User: How does this 67-residue minibinder sit on its target, a bacterial S-adenosylmethionine decarboxylase?

Target: MPYKRIVIDGVRHYGKHVILTASGCNAALLEKVKIADFCRDMVKRIDMVAFGEPFVERFGDGDEVGISAVQLIQTSAITIHTNDEARDMYLDVFSCKDFEADAVVQAVKDWFAPAGIESQTLLRK

Starting design: SARRARRLAIFNRLLRQRPKGEARPALRVVGEILALLFSEHFPSFSDADAERFFRRMLEHVERFLNR

Co-folded model of the target and the binder:
């Protein structure tokens, strides 16, 4: 299984997936430009190469209004989904190349200063 | 859920209409994540809204595949 390149405790995995929920984020969460710049910065922090520019769009109505973003990386992806009213952020980072989950958490803290943050790292066999 | 499955099917159909490439494995994961989020966290989001989002996202990505 040479294509499974993430080795942890002698076990090969296809991918690493960081799932992060942040609550009470600052006003940067409301700006498409800030979300796009955050995507670009995240790619650097996890030591990867972006595939194209971030896709960032406003969506939703009423209490569901927010921003969605997708940044592709050669074998990886970053997805972001937000809620304006709650200042909630749902962030997913998936890669077939290993990366530090702590770098993802720290980037969210640096950019959005959330009141609460929870993350989980999953390994896909 | 039926909503998640329908939206994932929509995404995969749109993805199959694209040339194969190195980004396809990542795009499959993106489709799974988006289908879940649109189904569980945005109950008023219609299948048509999801499809419109998927099309715009895939069109954006395609700008970089042929460069």
């Amino acid at each position: 299984m040479p294509y499974k390149r993430i080795v942890i405790d002698g076990v090969r995995h296809y991918g690493k997936h960081v799932i992060l929920t942040a609550s009470g984020c600052n006003a940067a969460l409301l700006e498409k430009v800030k979300i796009a710049d955050f995507c670009r910065d995240m790619v650097k922090r996890i030591d990867m190469v972006a595939f194209g520019e971030p896709f960032v769009e406003r969506f939703g109505d009423g209490d569901e209004v927010g921003i969605s973003a997708v940044q592709l990386i050669q074998t990886s992806a970053i997805t972001i989904h937000t809620n304006d009213e709650a200042r909630d952020m749902y962030l997913d980072v998936f890669s077939c190349k290993d990366f530090e989950a702590d770098a993802v958490v720290q980037a969210v803290k640096d950019w959005f200063a959330p009141a609460g943050i929870e993350s989980q790292t999953l390994l896909r066999k | 859920s039926a909503r998640r499955a329908r939206r994932l099917a929509i995404f995969n159909r749109l993805l199959r209409q694209r040339p194969k490439g190195e980004a396809r494995p990542a795009l499959r994961v993106v489709g799974e994540i988006l289908a879940l989020l649109f189904s569980e966290h945005f109950p008023s989001f219609s299948d048509a809204d999801a499809e419109r989002f998927f099309r715009r996202m895939l069109e954006h990505v395609e700008r970089f595949l042929n460069r």

Expert: Its second and third helices lie across the target's strands, covering F55, V70, L72 and H81. The loop between those helices reaches target F59 and E64. All structures and binding effects here are computed predictions, not laboratory measurements.

User: Binder D49, in helix 3, has no steady contact with the target. Does D49Q make this a better binder?

Expert: No, it's predicted to be no different. Q49 also finds no lasting partner, which probably explains why, though binder F45 picks up target G60. The starting design remains the current lead.

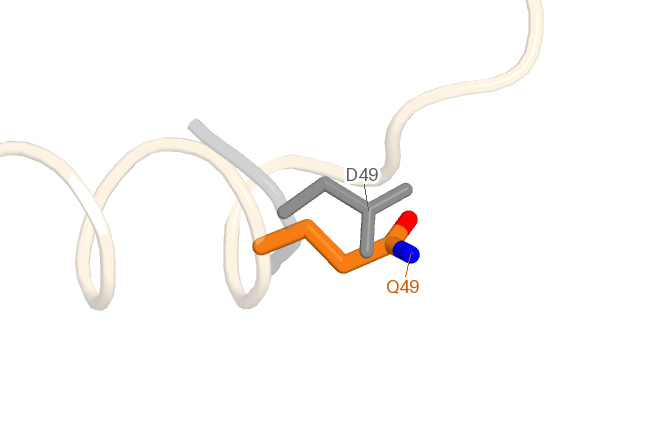
D49Q, with the old side chain gray and the new one orange; target residues, blue in other close-ups, are too distant to appear. Dashes in these pictures mark polar contacts in a single prediction; the text goes by what most predictions agree on, which may be fewer bonds.

User: Binder M57, in helix 3, rests on target F55 and V70. Does M57R improve binding?

Expert: No, it makes predicted binding far worse. No reliable bound arrangement emerges, likely because the swap pushes a charge into a hydrophobic patch.

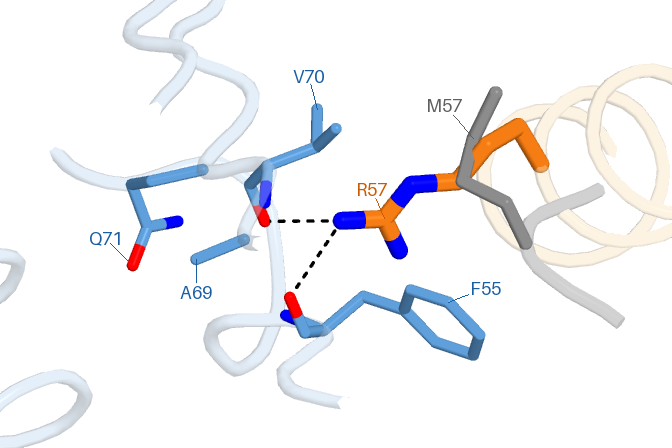
M57R beside target F55, A69, V70 and Q71.

User: Binder loop residue E22 hydrogen-bonds to target Q74, and L27 in helix 2 touches target L72. Would it bind better or worse after E22D and L27K?

Expert: Worse, apparently, and the prediction leaves its placement uncertain. Lysine plausibly suits L72 poorly, but this round doesn't separate the swaps.

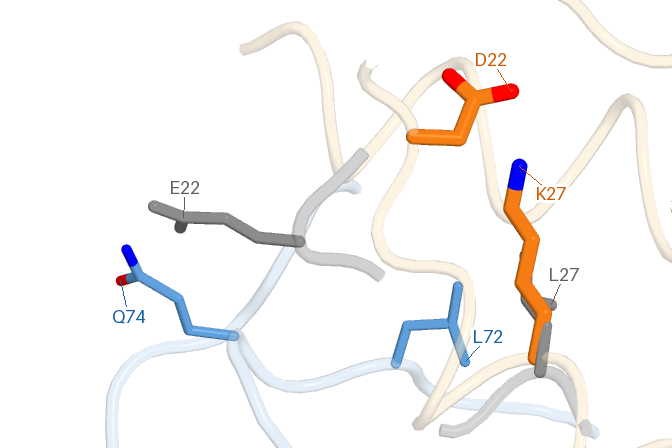
L27K and E22D overlaid on the earlier pose, near target L72 and Q74.

User: With E22V alone, replacing that partner of target Q74, is binding tightened or loosened?

Expert: Seemingly neither, as modelled. V22 makes no steady contact. Binder S44 gains a backbone hydrogen bond to target E64, while binder H60 loses its bond to target P54. The Q74 bond looks dispensable.

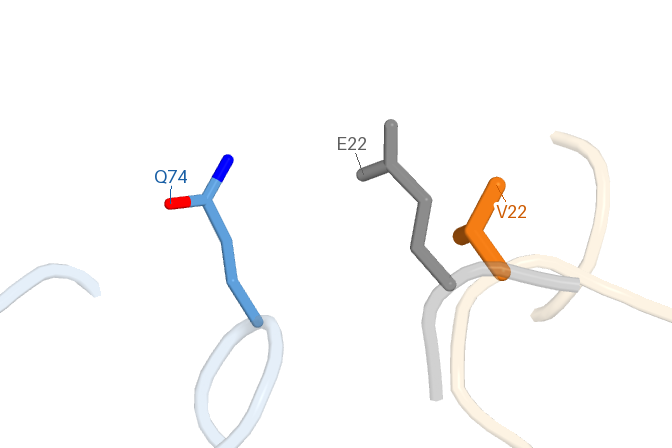
E22V near target Q74.

User: Binder E32, in helix 2, forms a salt bridge with target R124. Does E32R, together with E22N at the Q74 contact, make a better binder?

Expert: No, it's expected to be about the same. N22 has no stable partner, and R32 puts a like charge near R124. That bridge seems to add little, perhaps because water screens the charges.

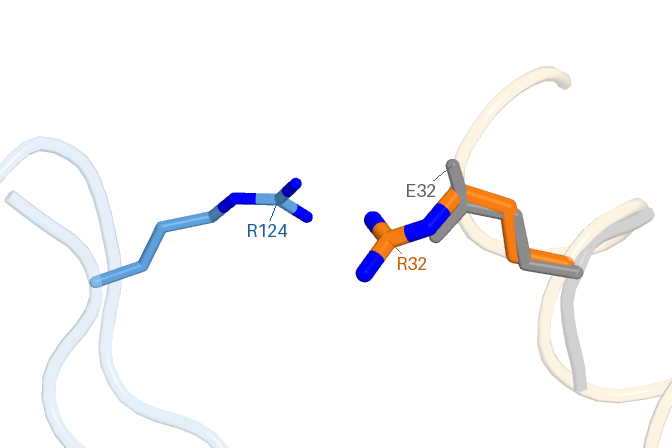
E32R near target R124.

User: In the binder's helix 2, A26 touches target T75 and S76, and I33 touches target H17 and D92. Do A26W and I33Y improve binding?

Expert: No, they make computed binding worse, with no dependable pose. Large rings may crowd the helix off the strands, though either swap could be responsible.

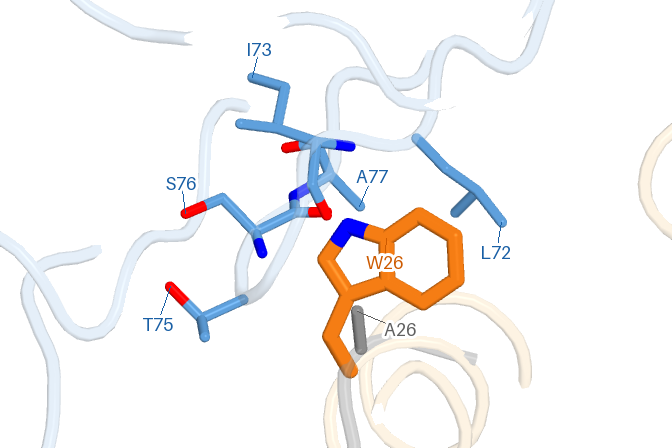
A26W overlaid on the earlier pose, near target L72, T75 and S76.

User: Binder M57 covers target F55 and V70, and V61, a turn along, meets target L72. Would it bind better or worse after M57Y and V61D?

Expert: Far worse, by prediction, and no clear binding mode appears. Aspartate against leucine would bury a charge, and tyrosine may fit less easily than flexible methionine. Their shares are unknown.

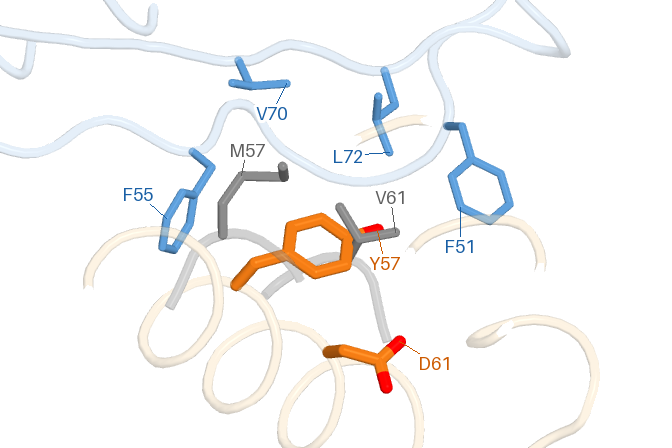
M57Y and V61D with target F51, F55, V70 and L72.

User: Also in helix 3, binder F53 lies against target F55 and S68, and binder L65 against target F51. With F53D and L65S, is binding tightened or loosened?

Expert: Loosened, by the look of the prediction, which can't place the binder reliably. Both swaps remove hydrophobic cover from aromatic target residues, a likely cost. The starting design is still the current lead.

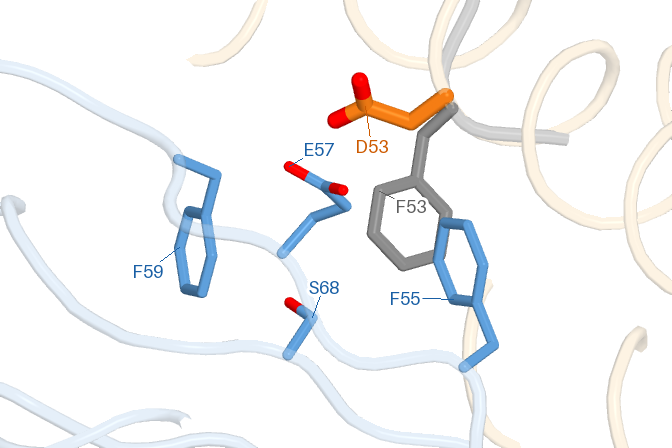
F53D with target F55, E57, F59 and S68.

User: Binder loop residue F42 touches target F59 and H81, and F64 in helix 3 touches target G52 and E53. Do F42L and F64E make a better binder?

Expert: Yes, they're predicted to, and this becomes the current lead. L42 meets target H81 and E64. The binder's own new E64 keeps the old contacts and hydrogen-bonds to the backbone of target E53. Binder S44 and H60 change bonds as they do with E22V. A polar partner may suit that target backbone, but neither swap is tested alone.

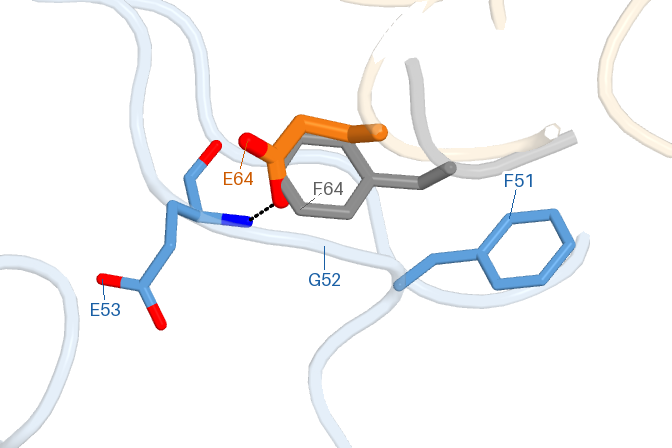
F64E beside target F51, G52 and E53.

User: Binder V30, in helix 2, sits on target V70 and T79, and loop residue P43 on target E64. Do V30Y and P43K improve binding?

Expert: No, modelled binding is far worse than the current lead's, with no trustworthy pose. Tyrosine may be too large, and losing proline could slacken the loop.

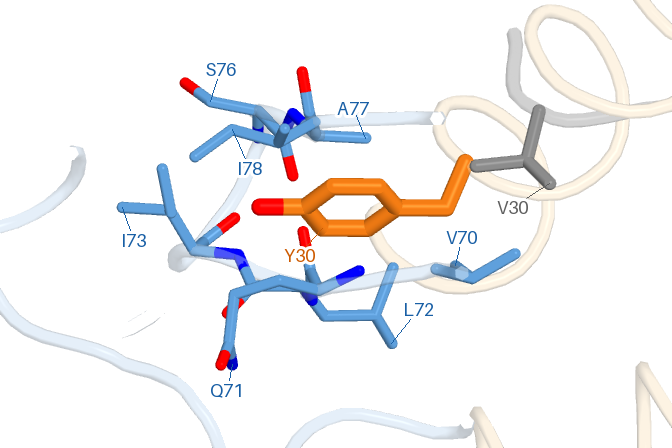
V30Y overlaid on the earlier pose, near target V70, L72 and A77.

User: Binder I33 now touches target H17, T79 and D92, while binder S44 hydrogen-bonds to target E64 through both side chain and backbone. Would it bind better or worse after I33T and S44G?

Expert: Worse, the prediction suggests. T33 keeps T79 and D92 but loses H17, and G44 keeps only the backbone bond. Either loss could matter.

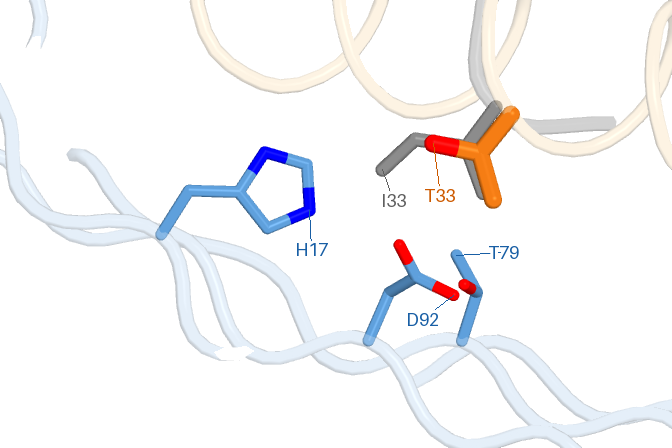
I33T with target H17, T79 and D92.

User: Binder loop residue F45 only grazes target E64 in the current lead. With F45D, is binding tightened or loosened?

Expert: Loosened, as computed. D45 lands near target D61 and E64, so repulsion between acids is the likely reason. Elsewhere, binder F53 gains contact with target E57, and binder E32 loses its salt bridge.

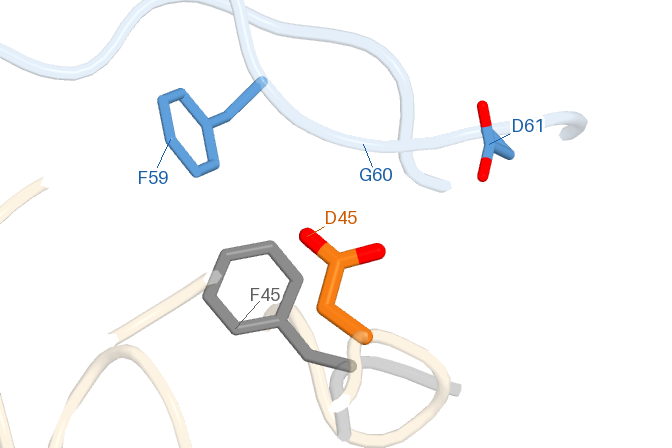
F45D near target F59, G60 and D61.

User: Does V30M alone, at the binder's contact with target V70 and T79, make a better binder?

Expert: No, a far worse one is predicted. M30 keeps V70 but trades T79 for target L72 and A77. Together with the tyrosine round, this suggests room for only a compact side chain.

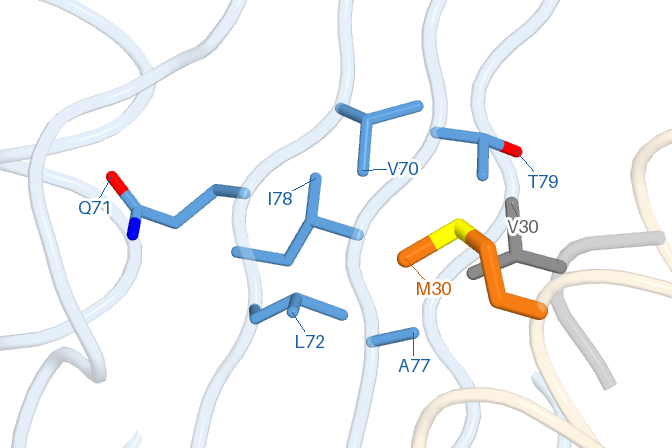
V30M among target V70, L72, A77 and T79.

User: Binder E64 touches target G52 and E53 and bonds to the latter's backbone. Does E64K improve binding?

Expert: No, it makes expected binding worse. K64 lies against target F51 and G52 without the hydrogen bond. Glutamate can accept a bond from a backbone NH, unlike a lysine or phenylalanine side chain, which may explain the preference.

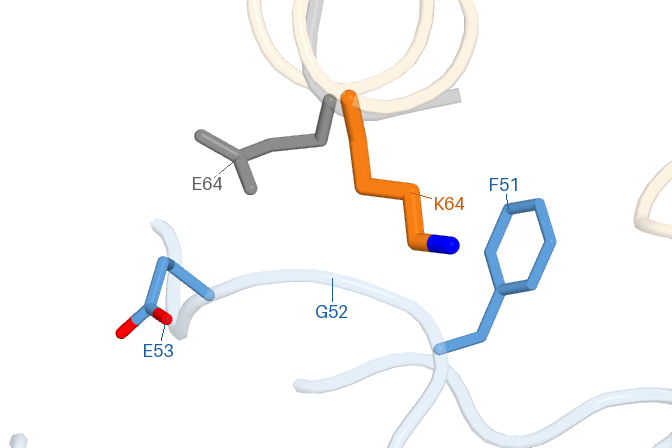
Binder E64K beside target F51, G52 and E53.

User: Back at binder F45, with its glancing touch on target E64, would binding be better or worse after F45V?

Expert: Far better, by prediction, so the swap joins the current lead. V45 settles against target F59, as does binder F38, although binder D49 now lies near the like-charged target D61. A small, uncharged side chain probably lets the loop seat more closely.

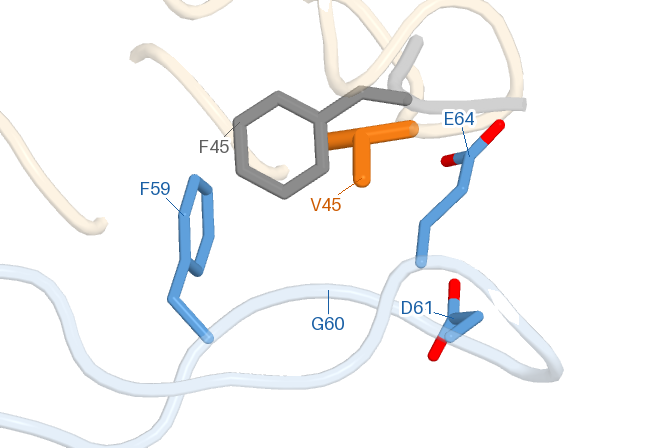
F45V with target F59, G60, D61 and E64.

User: Binder L36, in helix 2, has no steady contact, and A50, in helix 3, just brushes target F59. With L36R and A50V, is binding tightened or loosened?

Expert: Tightened, by the look of the prediction, and both carry forward. R36 forms a salt bridge with target D92, V50 presses on F59, and binder H41 gains target H81. Charge pairing and fuller packing may both help, but their effects aren't separated.

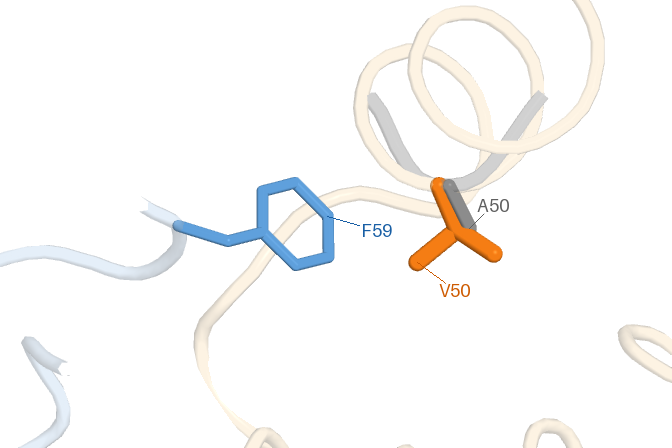
A50V beside target F59.

User: Which design ranks best overall?

Expert: The one carrying L36R, F42L, F45V, A50V and F64E. It is predicted to bind far better than the starting design, with a confidently modelled interface.

Final design: SARRARRLAIFNRLLRQRPKGEARPALRVVGEILARLFSEHLPSVSDADVERFFRRMLEHVERELNR

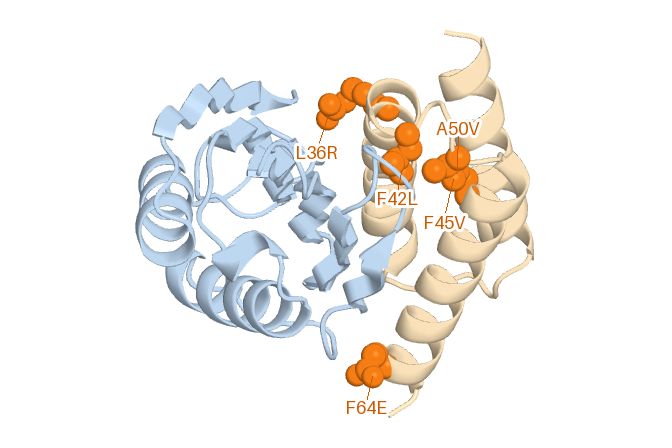
The final complex, with the target pale blue, the binder pale orange and side chains that differ from the start as orange spheres.

User: What does this target want from a binder?

Expert: The predictions favor closely fitted hydrophobic side chains over target F55, V70 and L72. The clearest cases are the binder's compact V30 and flexible M57. Binder A26, L27, I33, F53, V61 and L65 also look worth keeping, though their evidence comes from paired swaps.

Around target F59, they favor modest aliphatic residues, above all binder V45, accompanied by L42 and V50. The best-ranked design also supplies polar partners: binder E64 for the backbone of target E53, S44 for target E64, and R36 for target D92. Binder positions 22, 32 and 49 appear more forgiving.

The predictions argue against extra bulk at binder position 30, charges on the hydrophobic face, especially at 57, an acid at 45 beside the target's acidic loop, and lysine at 64.